User: The target is a Rieske 2Fe-2S family protein from Pseudomonadota: MAFEDVCKQSLLGEGELVPLTVGKKEIVILWPDGGEPKAYDARCPHEGVSLGRGDFNGRILYCIAHGWVFDGRSGRCLQPTGWCMQEYPMRIENGMVQVDVSGA

The starting antibody Fv is: VH: QVQLVQSGAEVKKPGASVKVSCKASGYTDSKYYIHWVRQAPGQGLEWMGETLLLSDITTYNEKFKGKATMTRDTSTSTAYMELSSLRSEDTAVYYCTIRRLNHHRLKYWGQGTLVTVSS VL: DIVMTQTPLSLSVTPGQPASISCRSSQSLVDPDGINRLEWYLQKPGQSPKLLIYKASNRASGVPDRFSGSGSGTDFTLKISRVEAEDVGVYYCFQSFGESRTFGQGTKLEIK

Structure prediction before any mutation:
């Protein structure tokens, strides 16, 4: 358990991917259309390329390295199947977004 | 509205380094990338890399890894590009341009910074 | 890297006449959302580049309607229906699909 402040809540926008750093770890916060914002490890399960460089349209996240496609609501890889982005616990306290990257 | 203002022209000797700045104004947050583009005399445009102003996320064109170092200062809305071990082939105009996070176009451009490397 | 090939590299046009510039990519630029990640830029003499077209066919704000973009996948075209003196400069296509972005070689447009 080690929640750390990462940004003000007001930085996040629905339909957006926001790449951030917590300590030395890169994360992405995805806020899918009609859903809730969630924090994920920025390393693509394929070769660890940063998902922060990817494209998110509010529904799918596209990794630019090898074209892996992730569902923005579930974090599951749609192409290829069988993989997930690594989610981190996230909460909002007093207008601050906090993320716990201490564990998987 | 959105403006990018670059640092002035530089004349350097081979082996020196140079740091070019690009200050953005007109946005109220840091949710944007600054891209760097090179144009050697009489040549076309060449993409060098990008850095996110919000956090320390940078992507380099492989050709310029080890030559260019891209950094930023979020509090001043300023991106920097340092070129090391300058050679005459590094003589060029260096542009910064801006891309909004989750957008896919280079809408606003700086005025360019001429870096001249001569002995 | 995705190679972007423009043709022609130089174009001389009588004012009022149409112009057409081709751009071909070494691989498809269609993203998983069906969007062509292809842009066109104009660099007028002595100026910074300016965006003309994004997503292959969308005109940027303030760009005259005599400019149009078309194409999909690997083959793209920029057309100017009636060339004017202010259209002089170098036109670049640009792909934003790959990990490294790349420009075409440029097409210099001149007035006859």
């Amino acid at each position: 358990m080690a929640f750390e402040d990462v940004c003000k809540q007001s930085l996040l926008g629905e339909g957006e991917l926001v790449p951030l750093t917590v300590g030395k770890k890169e994360i992405v916060i995805l806020w899918p259309d009609g859903g809730e914002p969630k924090a994920y490890d920025a390393r693509c399960p394929h070769e660890g390329v940063s998902l922060g460089r990817g494209d998110f349209n509010g529904r799918i996240l596209y990794c630019i390295a090898h074209g892996w496609v992730f569902d923005g609501r579930s974090g599951r890889c749609l192409q290829p199947t069988g993989w997930c982005m690594q989610e981190y616990p996230m909460r909002i306290e007093n207008g601050m977004v906090q993320v716990d990257v201490s564990g998987a | 509205q959105v403006q990018l203002v670059q640092s002035g022209a530089e004349v350097k000797k081979p082996g020196a380094s140079v740091k070019v700045s690009c200050k953005a104004s007109g946005y109220t947050d840091s949710k944007y990338y600054i891209h760097w583009v090179r144009q050697a005399p009489g040549q076309g445009l060449e993409w060098m890399g990008e850095t996110l102003l919000l956090s320390d996320i940078t992507t380099y064109n492989e050709k310029f890894k080890g030559k260019a170092t891209m950094t930023r200062d979020t509090s001043t809305s300023t991106a920097y590009m340092e070129l090391s071990s300058l050679r005459s082939e590094d003589t060029a105009v260096y542009y910064c341009t801006i891309r909004r996070l989750n957008h896919h176009r280079l809408k606003y451009w700086g005025q360019g910074t001429l870096v001249t490397v001569s002995s | 890297d995705i190679v972007m090939t423009q043709t022609p590299l130089s174009l001389s046009v009588t004012p009022g006449q149409p112009a057409s510039i081709s751009c071909r990519s070494s691989q498809s630029l269609v993203d998983p959302d069906g969007i062509n990640r292809l842009e066109w830029y104009l660099q007028k003499p002595g100026q910074s580049p300016k965006l003309l077209i994004y997503k292959a066919s969308n005109r940027a704000s303030g760009v005259p309607d005599r400019f149009s973009g078309s194409g999909s996948g690997t083959d793209f075209t920029l057309k100017i229906s009636r060339v004017e003196a202010e259209d002089v400069g170098v036109y670049y296509c640009f792909q934003s699909f790959g990990e490294s972005r790349t420009f075409g070689q440029g097409t210099k447009l001149e007035i006859k």

Where do they meet?

Model: The heavy chain covers a hydrophobic patch formed by target Leu11, Val18, Pro19 and Leu20. The light chain lies over target Asp55, Tyr62 and Ile64, and both chains reach target Arg53. Numbering is sequential along each chain. Every structure and effect on binding here comes from computation rather than experiment.

User: Each trial mutates the best design so far, the parent sequence. How does trial 1 fare, with heavy K31Y and light R37Y?

Model: The predicted effect is strongly negative. In the parent sequence, heavy Lys31 forms a salt bridge with target Glu16, as light Arg37 does with target Asp55. Tyrosine supplies neither charge, a plausible cause, though the variant has no reliable pose to inspect.

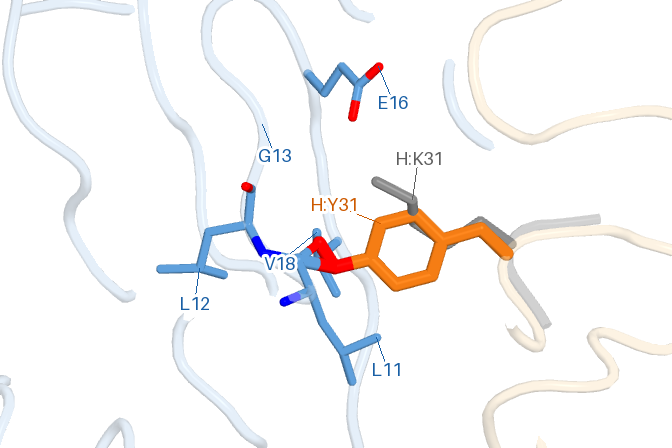
Heavy K31Y is shown with the old side chain gray, the new one orange and target residues, including Leu11 and Glu16, blue. Each close-up shows one of several predicted models, with close polar atoms joined by dashes; the discussion ignores those that don't recur across predictions.

User: What about heavy L52V and L54E with light F97M in trial 2?

Model: It scores far below the parent sequence. Heavy Leu52 originally rests on target Pro19, heavy Leu54 on target Leu11 and Leu20, and light Phe97 on target Tyr62. The new contacts are uncertain, but burying glutamate in a hydrophobic patch is probably costly.

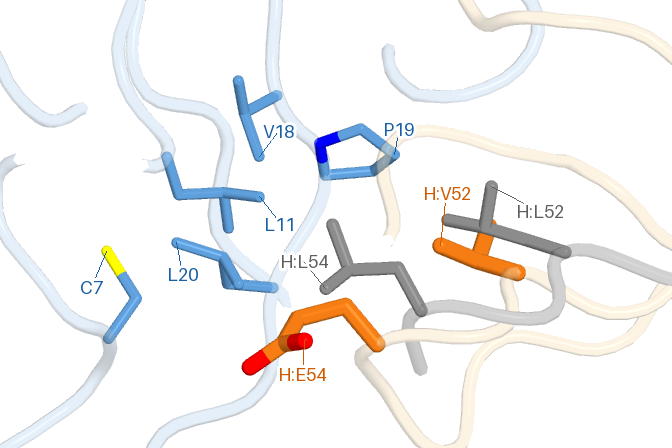
Heavy L54E and L52V appear with target Leu11, Pro19 and Leu20.

User: And trial 3, heavy L54Y with light D31S?

Model: The pair is predicted to strengthen binding, and both mutations enter the parent sequence. Heavy Tyr54 keeps leucine's contacts, adds target Val18 and hydrogen-bonds to the backbone of target Pro19. A ring with a polar tip seems to suit this patch. Light Ser31 grazes target Asp55, where aspartate had no steady contact, and removing a negative charge may also help. The gain comes despite losses elsewhere, including light Asp33's hydrogen bond to target Asn57.

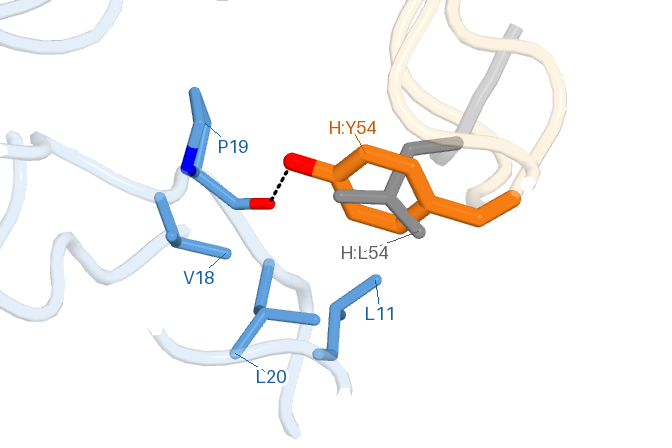
Heavy L54Y is drawn with target Leu11, Val18, Pro19 and Leu20.

User: What do heavy S55A and I57M do in trial 4?

Model: They underperform in silico. Heavy Met57 touches the same target residues as isoleucine, Pro19, Leu20, Thr21 and Glu26, while heavy Ala55 loses serine's faint contact with target Leu20 and Thr21. Such small differences don't clearly explain the result.

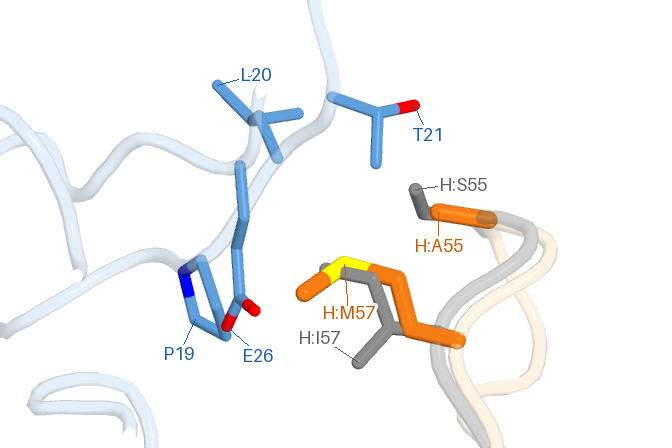
Heavy I57M and S55A appear with target Pro19, Leu20, Thr21 and Glu26.

User: Trial 5 pairs heavy K31I with light P32D. What happens?

Model: It is far inferior by the score, and no dependable pose emerges. Isoleucine cannot keep heavy Lys31's salt bridge to target Glu16, and aspartate puts a charge where light Pro32 lies against target Tyr62. Either could be responsible.

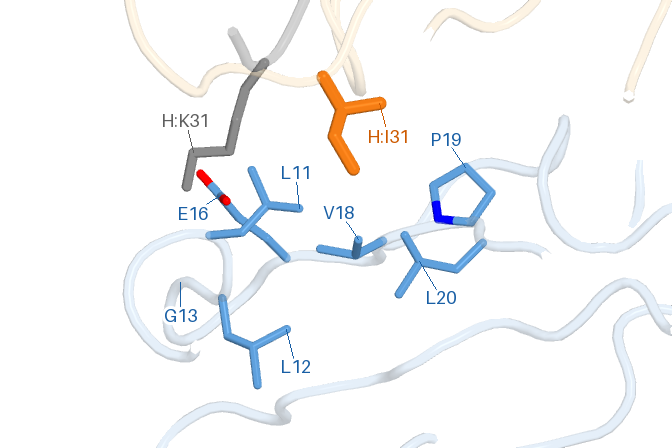
Heavy K31I is shown with target Leu11, Glu16 and Val18.

User: How about trial 6, heavy Y54R and S55R with light G98E?

Model: These are predicted to weaken binding greatly. Two positive charges replace heavy Tyr54 and Ser55 at the hydrophobic patch, a likely mismatch, and light Gly98, which skims target Arg53, gains bulk and charge. The new arrangement cannot be modelled with confidence.

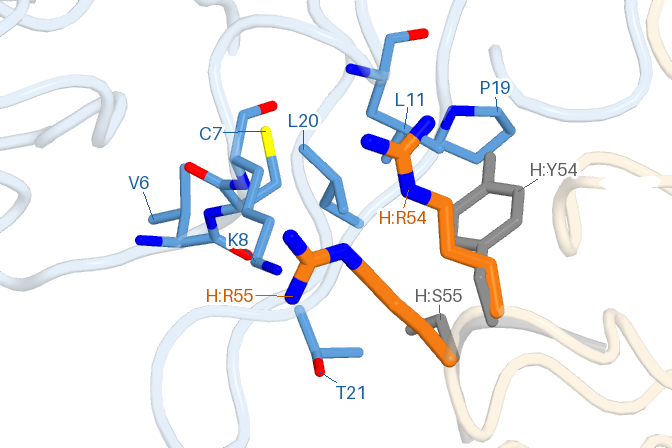
Heavy Y54R and S55R are laid onto the earlier design's pose, with target Leu11, Pro19, Leu20 and Thr21.

User: What comes of heavy N102D and light D33W in trial 7?

Model: The predicted effect is negative. Light Trp33 gains packing against target Asp55, Asn57, Ile60 and Tyr62, where aspartate had no steady contact. However, heavy Asp102 loses asparagine's hydrogen bond to the backbone of target Leu17 and sits near target Glu16. That repulsion may outweigh any benefit from the ring.

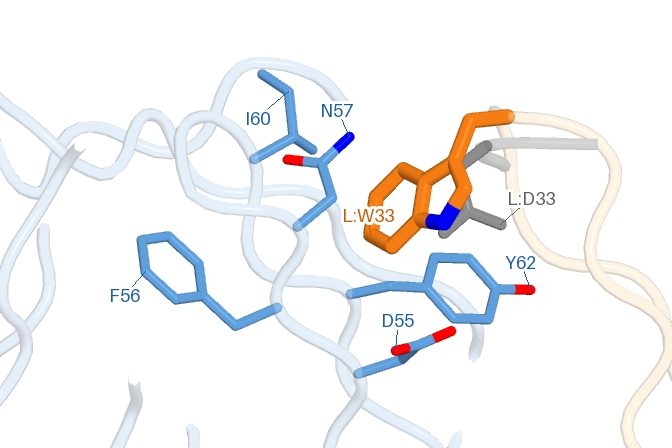
Light D33W appears with target Asp55, Asn57, Ile60 and Tyr62.

User: And heavy L52F and Y54K with light G98A in trial 8?

Model: The variant underperforms badly in silico. Heavy Lys54 still reaches target Leu11 and Leu20 but loses target Val18 and the hydrogen bond to target Pro19, plausibly part of the cost. Heavy Phe52 adds contact with target Val18, yet heavy Leu101 comes off target Pro19. Light Ala98 only brushes target Ile64.

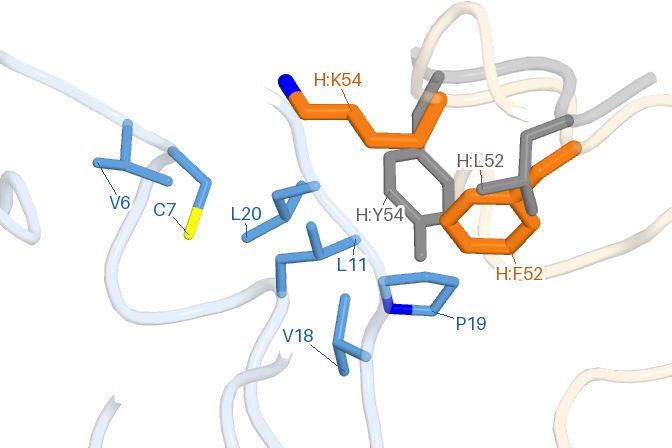
Heavy Y54K and L52F are drawn with target Leu11, Val18, Pro19 and Leu20.

User: Trial 9 combines heavy E50T and S55Y with light R37P. How does it score?

Model: Far below the parent sequence, with no trustworthy pose. The mutations remove two salt bridges, heavy Glu50 to target Arg53 and light Arg37 to target Asp55. Tyrosine may also be too large for heavy Ser55's place beside target Leu20 and Thr21.

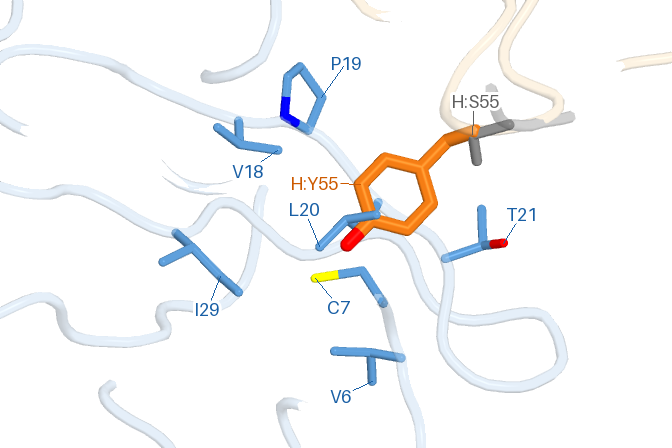
Heavy S55Y is laid onto the earlier design's pose, with target Pro19, Leu20 and Thr21.

User: What about heavy S55Y with heavy L101I in trial 10?

Model: The predicted effect is again strongly negative, and the pose is unresolved. Heavy Leu101 normally sits against target Val18 and Pro19, where isoleucine's different branching might fit poorly. Both trials with heavy Tyr55 fare badly, suggesting crowding, though neither isolates it.

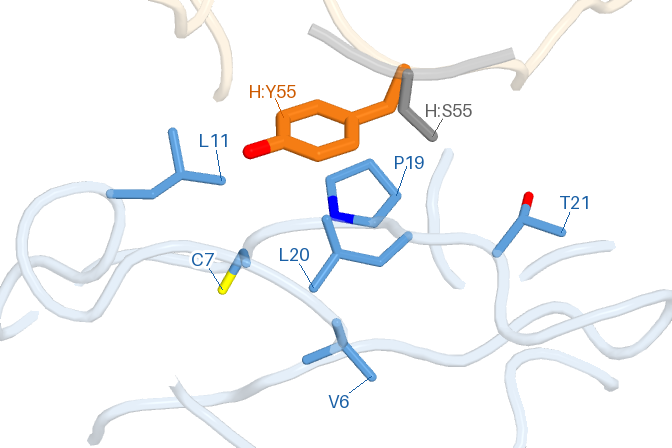
Heavy S55Y appears with target Leu11, Pro19, Leu20 and Thr21.

User: What follows from heavy D56P and R99E with light I35P in trial 11?

Model: This outperforms the parent sequence in silico, so all three carry forward. None of the old residues has a steady target contact. Heavy Glu99 now forms a salt bridge with target Arg53, while heavy Pro56 and light Pro35 graze target Thr21 and Asp55, respectively. Light Ser31 gains a hydrogen bond to target Asp55 as heavy His104 loses one. Charge pairing is a plausible explanation, but the prolines may contribute by shaping their loops.

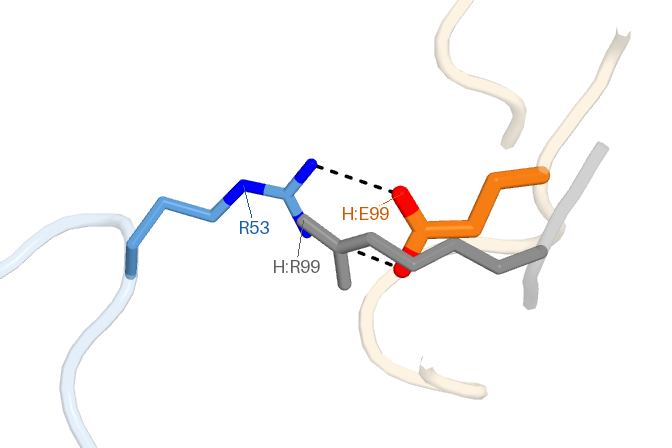
Heavy R99E is shown with target Arg53.

User: And light D33Y alone, in trial 12?

Model: It is superior by the score and joins the parent sequence. Light Asp33 scarcely reaches target Tyr62, whereas tyrosine packs against target Ile60, Tyr62 and Val69. The gain belongs to this mutation, probably because the ring covers a second hydrophobic patch.

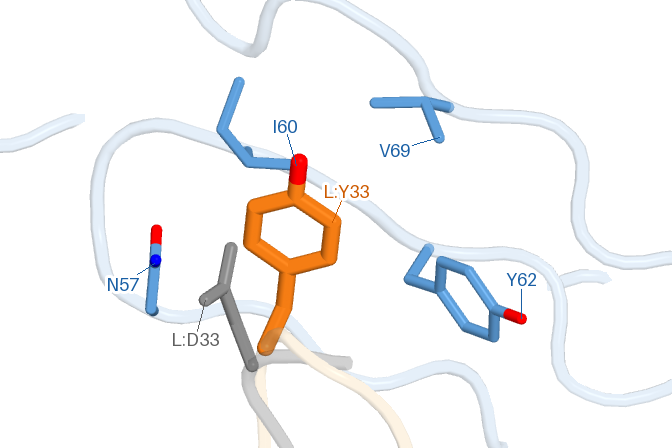
Light D33Y is drawn with target Ile60, Tyr62 and Val69.

User: How does trial 13 fare, with heavy L52E and light Y33D and G34P?

Model: It is predicted to weaken binding sharply. Light Asp33 trades the ring's packing for a hydrogen bond to target Asn57, and heavy Glu52 sets a charge against nonpolar target Pro19; both probably hurt. Light Pro34 presses on target Asp55, while heavy Ser55 loses the hydrogen bonds it makes to target Thr21 in the parent sequence.

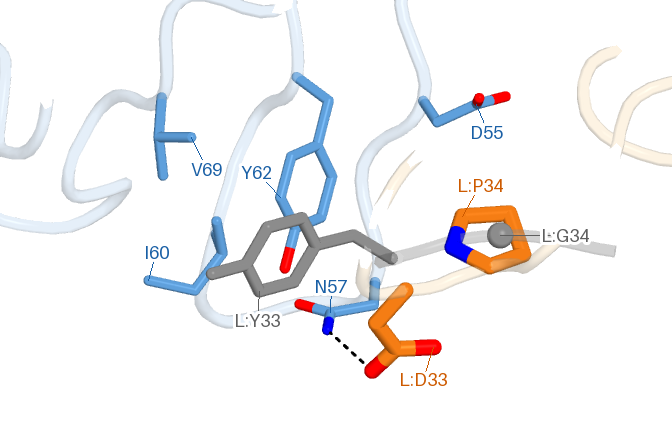
Light Y33D and G34P appear with target Asp55, Asn57, Ile60 and Tyr62.

User: What does light R37L do in trial 14?

Model: It scores below the parent sequence. Light Arg37 pairs with target Asp55, hydrogen-bonds to the backbone of target Arg53 and leans on target Ile64. Leucine retains only a faint touch on that isoleucine, and the pose shifts. New contacts elsewhere apparently cannot make up for arginine's polar interactions.

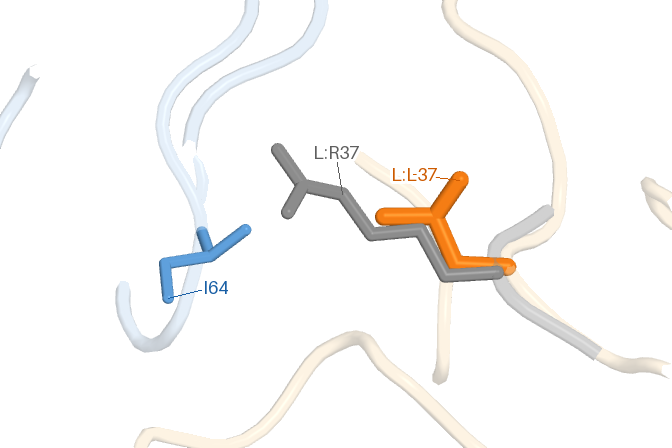
Light R37L is shown with target Ile64, the old binder laid onto the new pose.

User: And light G34H in trial 15?

Model: The predicted effect is negative. Histidine packs against target Asp55, which glycine only skims, but light Arg37 loses its hold on target Ile64 and the backbone of target Arg53. The added bulk may disturb that arginine's seating.

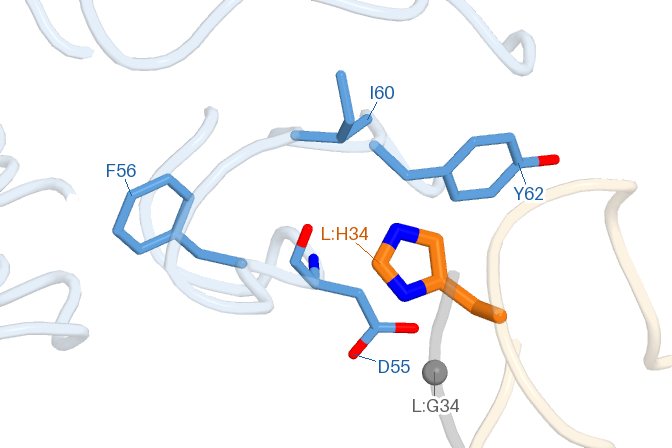
Light G34H appears with target Asp55, Phe56, Ile60 and Tyr62.

User: What about heavy Y54H with light Y33H in trial 16?

Model: The pair is inferior by the score. Heavy His54 keeps the backbone hydrogen bond to target Pro19 but no longer packs against it. Light His33 keeps target Ile60 and loses target Tyr62 and Val69. The smaller, more polar rings seem to cover both patches less well.

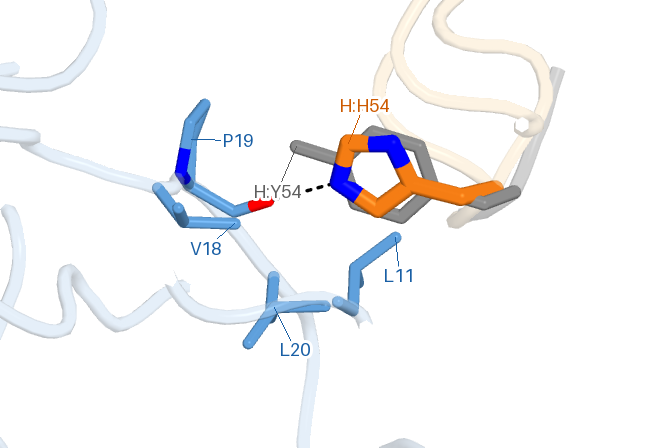
Heavy Y54H is drawn with target Leu11, Val18, Pro19 and Leu20.

User: Which design is best overall?

Model: The one from trial 12, which scores far above the start and has a confidently predicted interface. It carries heavy L54Y, D56P and R99E with light D31S, D33Y and I35P.

Its sequence is: VH: QVQLVQSGAEVKKPGASVKVSCKASGYTDSKYYIHWVRQAPGQGLEWMGETLLYSPITTYNEKFKGKATMTRDTSTSTAYMELSSLRSEDTAVYYCTIERLNHHRLKYWGQGTLVTVSS VL: DIVMTQTPLSLSVTPGQPASISCRSSQSLVSPYGPNRLEWYLQKPGQSPKLLIYKASNRASGVPDRFSGSGSGTDFTLKISRVEAEDVGVYYCFQSFGESRTFGQGTKLEIK

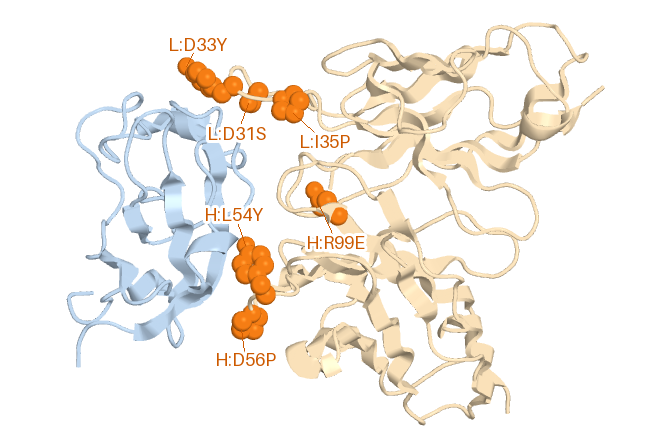
The whole final complex shows the target in pale blue and the binder in pale orange, with side chains that differ from the start as orange spheres.

User: What does this target want from a binder?

Model: The predictions favor a tyrosine on each hydrophobic patch: heavy Tyr54 on target Leu11, Val18, Pro19 and Leu20, supported by nonpolar heavy Leu52, Ile57 and Leu101, and light Tyr33 on target Ile60, Tyr62 and Val69. They also favor complementary charges: heavy Lys31 for target Glu16, heavy Glu50 and Glu99 for target Arg53, and light Arg37 for target Asp55. Small hydrogen-bonding serines appear to suit heavy 55 and light 31.

They disfavor charge at heavy 52 or 54, an acid near target Glu16, lost salt bridges, and bulk at heavy 55 or light 34. Only light 33, 34 and 37 are tested by single mutations, so the other preferences are more tentative.